# A nanobody against the helical face of ribosomal protein uL22

The surface covered by this nanobody was a largely helical patch of the bacterial large ribosomal subunit protein uL22, with nonpolar side chains lying among charged ones and loops running alongside.

Target sequence: MEASKASARYQRIQPRKLRIALDMIRGLRVNESLDIMSQAHTKGAKIVLKVLHAAIANAVDKGESMKVEPDHLFVQNAWVDGGPVTKRFRPRAMGRATRILKRTSHLTIVLGMDESEAEEA

Starting nanobody: EVQLVESGGGLVQPGGSLTLSCAASGFTFSGYPMAWYRQAPGKKRELVAGVTTRSDPLYMDSVKGRFTISRDNAKNSVYLQMNSLRAEDTAVYYCAARSEEYPRLRYWGQGTLVTVSS

Structure prediction before any mutation:
Amino acid sequence: MEASKASARYQRIQPRKLRIALDMIRGLRVNESLDIMSQAHTKGAKIVLKVLHAAIANAVDKGESMKVEPDHLFVQNAWVDGGPVTKRFRPRAMGRATRILKRTSHLTIVLGMDESEAEEA
Amino acid sequence: EVQLVESGGGLVQPGGSLTLSCAASGFTFSGYPMAWYRQAPGKKRELVAGVTTRSDPLYMDSVKGRFTISRDNAKNSVYLQMNSLRAEDTAVYYCAARSEEYPRLRYWGQGTLVTVSS
């Protein structure tokens, strides 16, 4: 069942770089996912790590009437949407103009709660 | 029936190289992210490297720059090229196919032993 959701919008990173990180953790327990993202040392992994922490905190906050153990959370779904592209023109010498494109991404992570007796993946 | 069969392990001196192979069958290989894990005696099994369905690699810091993961969807195989091996790389290496749907079990091979010793 869904325990929480967290998002980061307007991240200045190519969607592909985030998707590489998400593909490595989708379906895993959050503790393993945290270990992987903290050790991969890429820009995408750092962003994913931050959103993972937010999603865990959200799950704990929602479960105040029930004991929500981070050890029982898993990455139920995660995806990246392409965000707005900012276009700019900069004048250059000799009458040239250069277009500058800045890509953005929106990251969403959904955590599930494992209610089975199985504890490890 | 899913099968993952690792090969290529052995004894090697520090600074040496090995190539691990994993042959997969029983599932649509191209649709699954693949990974190599390792487990040293008395230690938890840990991720070494992964490769997405689009053949993009991700490496843990401990192996980045020394190991290269790749896949060949035509041969249903994943590879780990290990260079500049160190004593701490000694472990049983496991090939894994990732399940994207929890709580499904990940599929694992039986493992291949790599020993780095002088």

All structures were computed, and each replacement's effect was predicted rather than measured. Each mutant was made from and compared with the best design so far, called the reference. Residues are numbered sequentially along each chain, without an antibody numbering scheme.

## CDR2, CDR3 and the helix bearing target I20 and M24

The T52L mutant altered a CDR2 threonine that lay against target I20 and D23. Predicted affinity fell sharply. No reliable binding arrangement emerged, possibly because the longer, wholly nonpolar leucine could not fit so close to the helix.

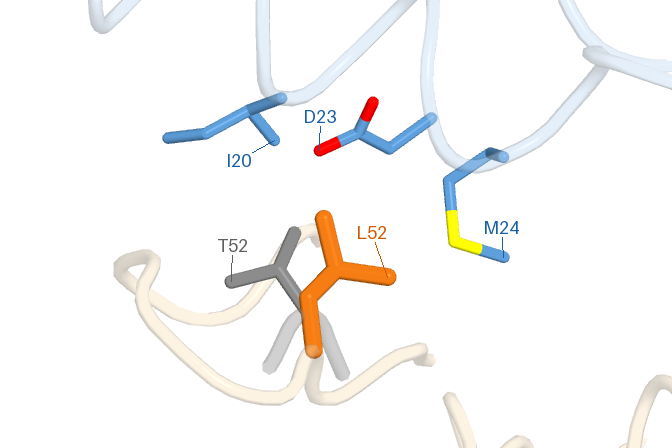
T52L beside target I20, D23 and M24, with the old side chain gray, the new one orange and target residues blue. Here and below, any dashes link polar atoms that lie close in one sampled model; the discussion ignores those that don't recur across predictions.

Y59W enlarged a CDR2 tyrosine that only grazed target A40. This mutant scored below the reference. Tryptophan brushed target A40 and H41, while binder M60 lost its packing against target I36, so the larger ring may have unsettled a neighbor for little return.

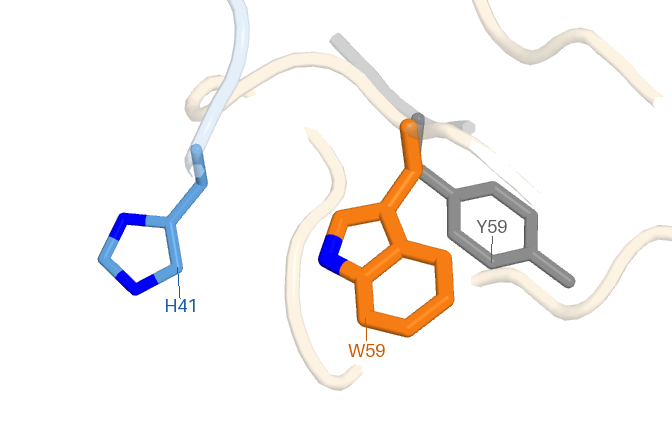
Y59W beside target H41.

In CDR3, R98I replaced an arginine that hydrogen-bonded to the backbone of target M24 and rested against M24 and L28. The replacement was predicted to be neutral and was not kept. Isoleucine scarcely reached M24, binder Y37 lost its hydrogen bond to target E32, and binder M60 left target I36. The contacts did not explain why these losses were tolerated.

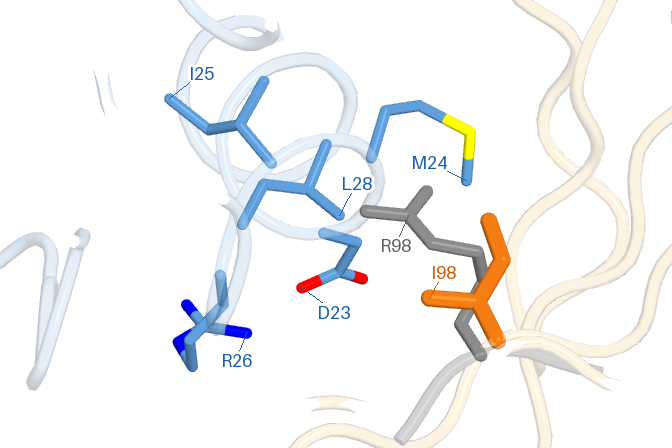
R98I with target D23, M24, I25, R26 and L28.

D56L removed a CDR2 aspartate that formed a salt bridge with target R16 and touched target I20. Predicted affinity was much lower, and the nanobody could not be placed with confidence. Leucine resembles aspartate in shape but has no charge, suggesting that the pairing with R16 mattered.

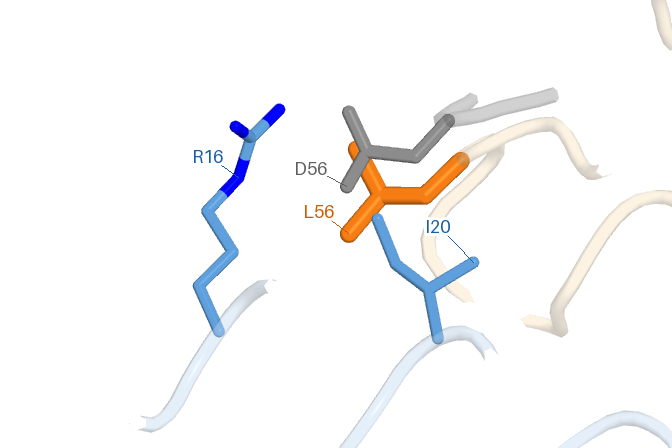
D56L with target R16 and I20.

G50V added a side chain where a CDR2 glycine lightly touched target M24. It was predicted to be strongly deleterious. No dependable complex was modelled, and a branched side chain probably took up space needed for close approach.

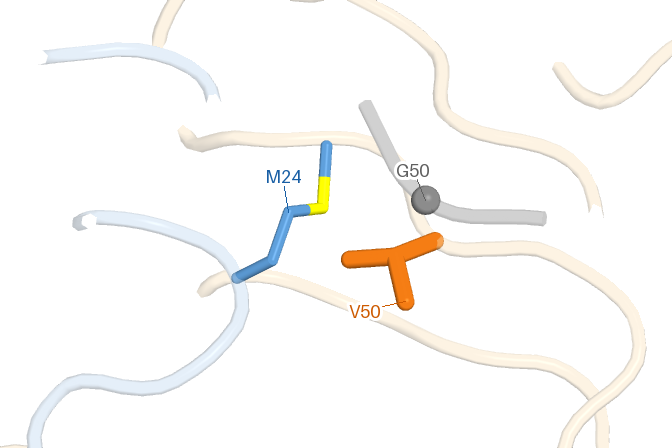
G50V beside target M24.

## The CDR3 tip and the groove between the helices

Y102R replaced a CDR3 tyrosine that packed against target F74 and D114 and hydrogen-bonded to the latter. Predicted affinity rose, and this mutant became the reference. The arginine made no persistent target contact. Elsewhere, binder K44 gained a salt bridge with target D35, while binder T52 and R98 lost packing against target D23 and L28, respectively. The benefit may have been indirect, since the local contacts did not account for it.

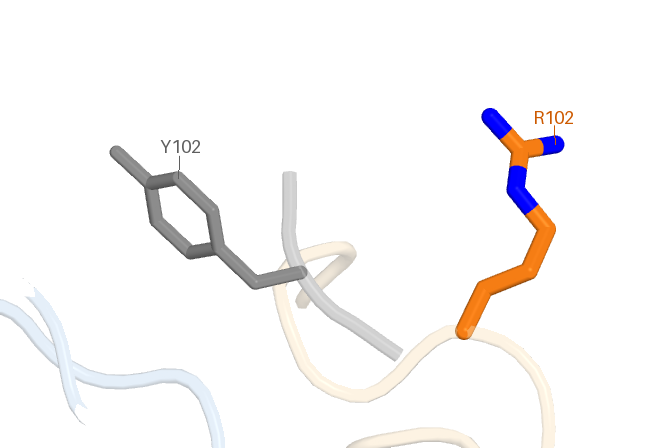
Y102R, with the old binder laid onto the new pose and no target residue close enough to draw.

L58N put an amide in place of a CDR2 leucine nestled against target I20, M24 and A40. The mutant scored far below the reference and had no trustworthy pose. Burying a polar amide without hydrogen-bond partners is costly, which probably made asparagine a poor match for this nonpolar groove.

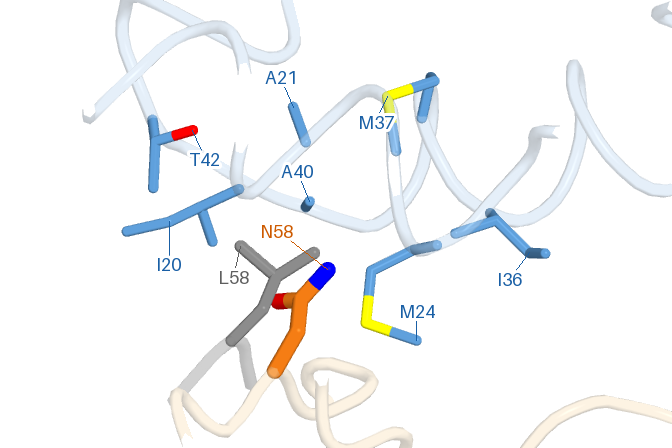
L58N among target I20, M24, I36, M37 and A40.

## CDR3 along the target loop from R26 to L28

R98W changed an arginine that, in the current reference, hydrogen-bonded to the backbone of target D23 and R26 and leaned on R26. Predicted affinity fell. Tryptophan packed against target M24, L28 and I36 and hydrogen-bonded to E32, but the nanobody shifted. Binder Y37 and K44 lost their polar links to target E32 and D35, and binder T52 moved from target I20 to D23 and M24. Accommodating the ring apparently cost more than its contacts returned.

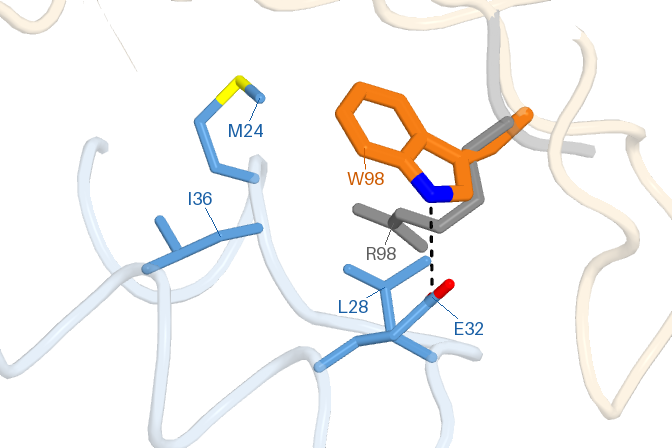
R98W with target M24, L28, E32 and I36, the old binder laid onto the new pose.

R98K exchanged the same backbone-bonded arginine for lysine. This replacement was predicted to be beneficial and was carried forward with Y102R. Lysine kept the hydrogen bonds to target D23 and R26, although its packing on R26 lapsed, as did that of binder P103 on target G27. Its compact ammonium group may have fitted the backbone carbonyls better than the broad guanidinium of arginine, which had shown no advantage over isoleucine.

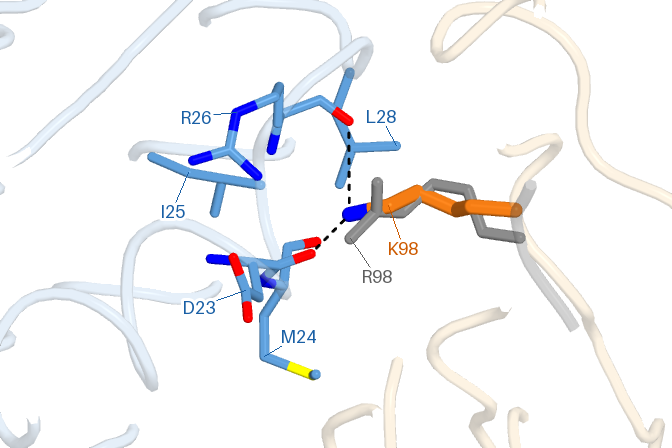
R98K with target D23, M24, I25, R26 and L28.

R106F replaced a CDR3 arginine that lay on target L28 and formed a salt bridge with target E32. Predicted affinity dropped steeply. Phenylalanine preserved the L28 contact but could not pair with the glutamate, making the lost salt bridge the likely cause.

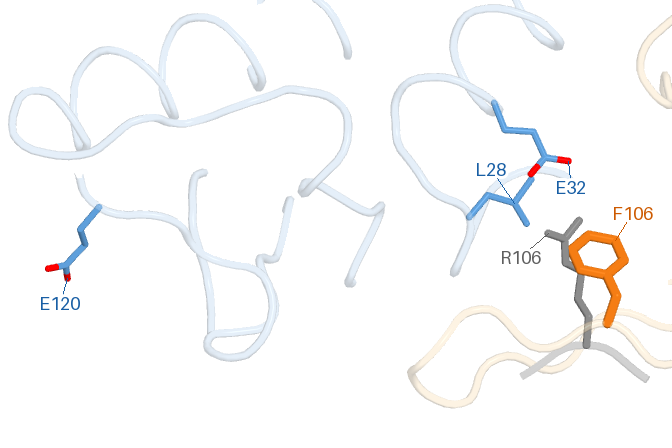
R106F with target L28, E32 and E120.

Y107W enlarged the adjacent CDR3 tyrosine, which had no lasting contact with the target. The mutant scored below the reference. Tryptophan had no such contact either. Binder K98 and L105 gained packing against target L28 and E120, respectively, and binder P103 lost it against target R26, changes that offered no clear explanation.

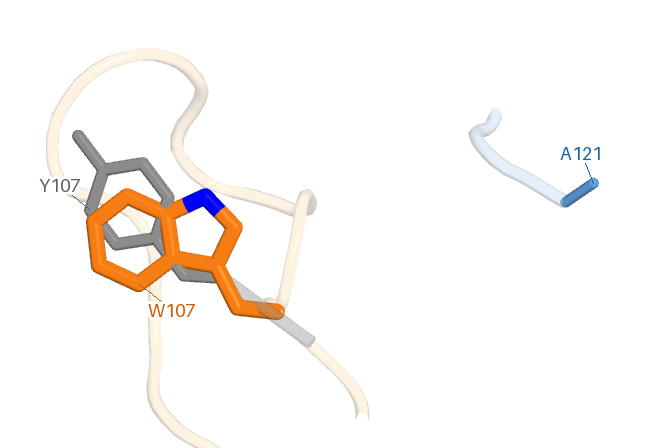
Y107W near target A121.

## CDR2 and CDR1 around target M24

L58N was tried again in the reference carrying Y102R+R98K, where the leucine touched target M24 and A40. Predicted affinity was again far lower, with no reliable complex. The CDR3 replacements had apparently not relieved the need for nonpolar packing here.

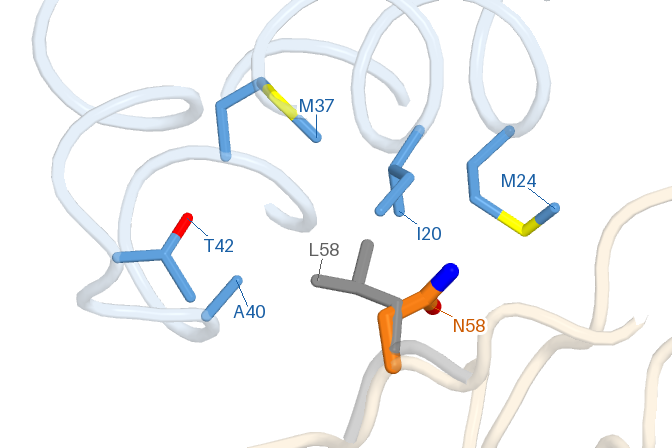
L58N laid onto the earlier design's pose, with target I20, M24, M37, A40 and T42.

L58Y substituted an aromatic ring for that leucine between target M24 and A40. It was predicted to be severely deleterious, and the binding geometry became uncertain. Together with asparagine, tyrosine suggested that the groove selected for size and shape as well as nonpolar character.

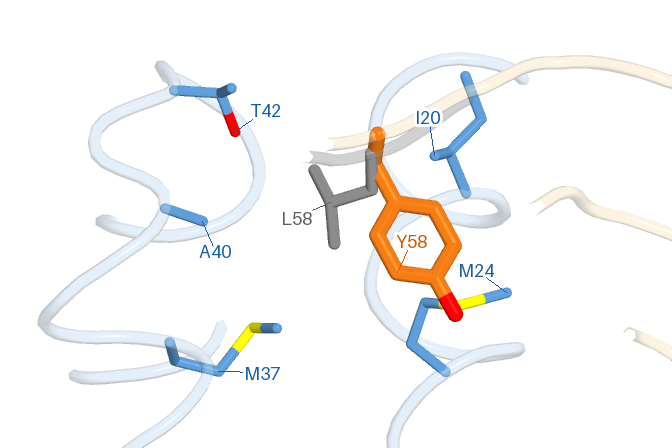
L58Y laid onto the earlier design's pose, with target I20, M24, M37, A40 and T42.

G50N placed a polar side chain on the CDR2 glycine that skimmed target M24. The mutant scored far below the reference and gave no convincing pose. Because valine had fared similarly, lack of room was a likelier cause than polarity.

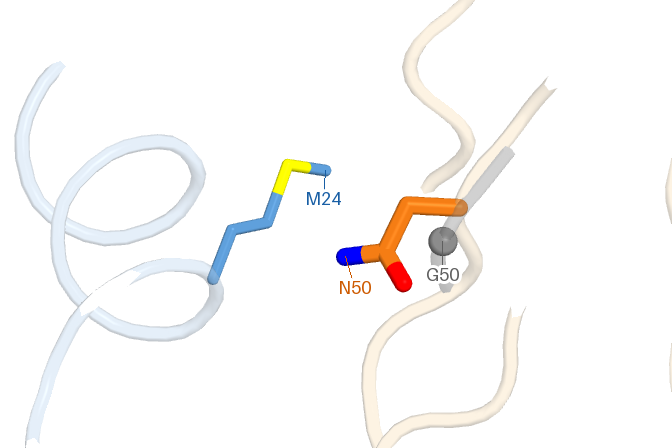
G50N beside target M24.

V51F enlarged the next CDR2 residue, also in marginal contact with target M24. Predicted affinity was lower. Phenylalanine still only grazed M24, and binder T52 lost its packing on target I20, although binder R54 and R104 gained salt bridges with target D23 and E117, respectively. The ring may have disturbed the seating of CDR2.

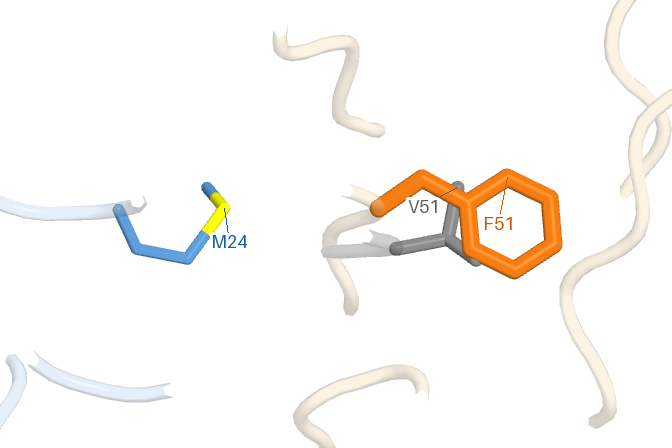
V51F beside target M24.

In CDR1, P33I replaced a proline that just reached target D23 and M24. Predicted affinity rose, and the replacement was kept. Isoleucine packed against both residues, and binder P103 regained contact with target G27. The larger aliphatic side chain probably filled space that proline had left open.

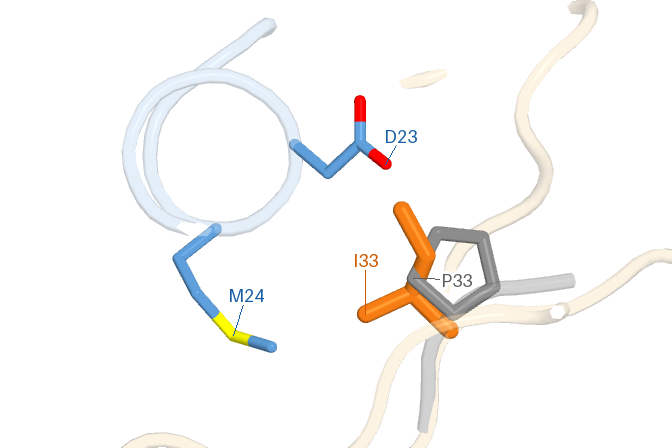
P33I with target D23 and M24.

## The interface as a whole

The best design of the series carried P33I+R98K+Y102R. Its predicted affinity was far higher than that of the starting nanobody, and its interface was modelled with confidence.

Best design: EVQLVESGGGLVQPGGSLTLSCAASGFTFSGYIMAWYRQAPGKKRELVAGVTTRSDPLYMDSVKGRFTISRDNAKNSVYLQMNSLRAEDTAVYYCAAKSEERPRLRYWGQGTLVTVSS

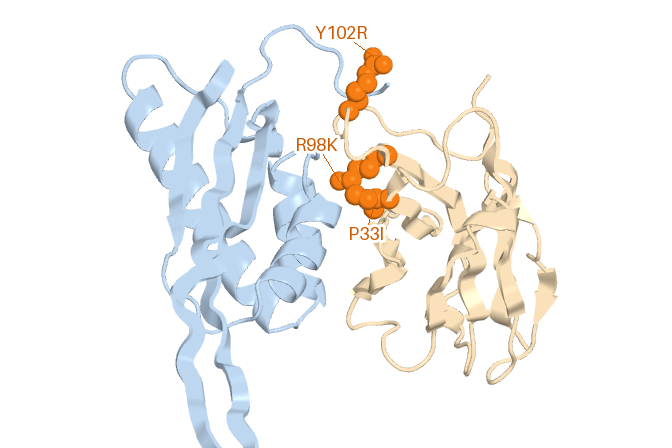
The whole complex, with the target pale blue, the binder pale orange and the side chains of P33I+R98K+Y102R as orange spheres.

The predictions favored a closely fitted, mostly nonpolar center over target I20, M24, I36 and A40. On the binder, this meant isoleucine at position 33, leucine at 58, a small threonine at 52 and glycine at 50. Framework L47 and M60 covered target I36, though neither was varied.

Around this center, the predictions favored complementary charges: binder D56 opposite target R16, binder R106 opposite target E32, and lysine at binder position 98 donating hydrogen bonds to the backbone of target D23, M24 and R26. Binder Y37, K44, D61 and R104 added polar contacts whose importance went untested. At binder position 102, arginine was preferred to tyrosine despite lacking a steady partner.

Most strongly disfavored were added bulk at binder positions 50 and 52, an amide or aromatic ring at 58, and nonpolar residues in place of the charges at 56 and 106. Larger aromatic side chains at 51, 59, 98 and 107 also lowered predicted affinity, even when new contacts appeared.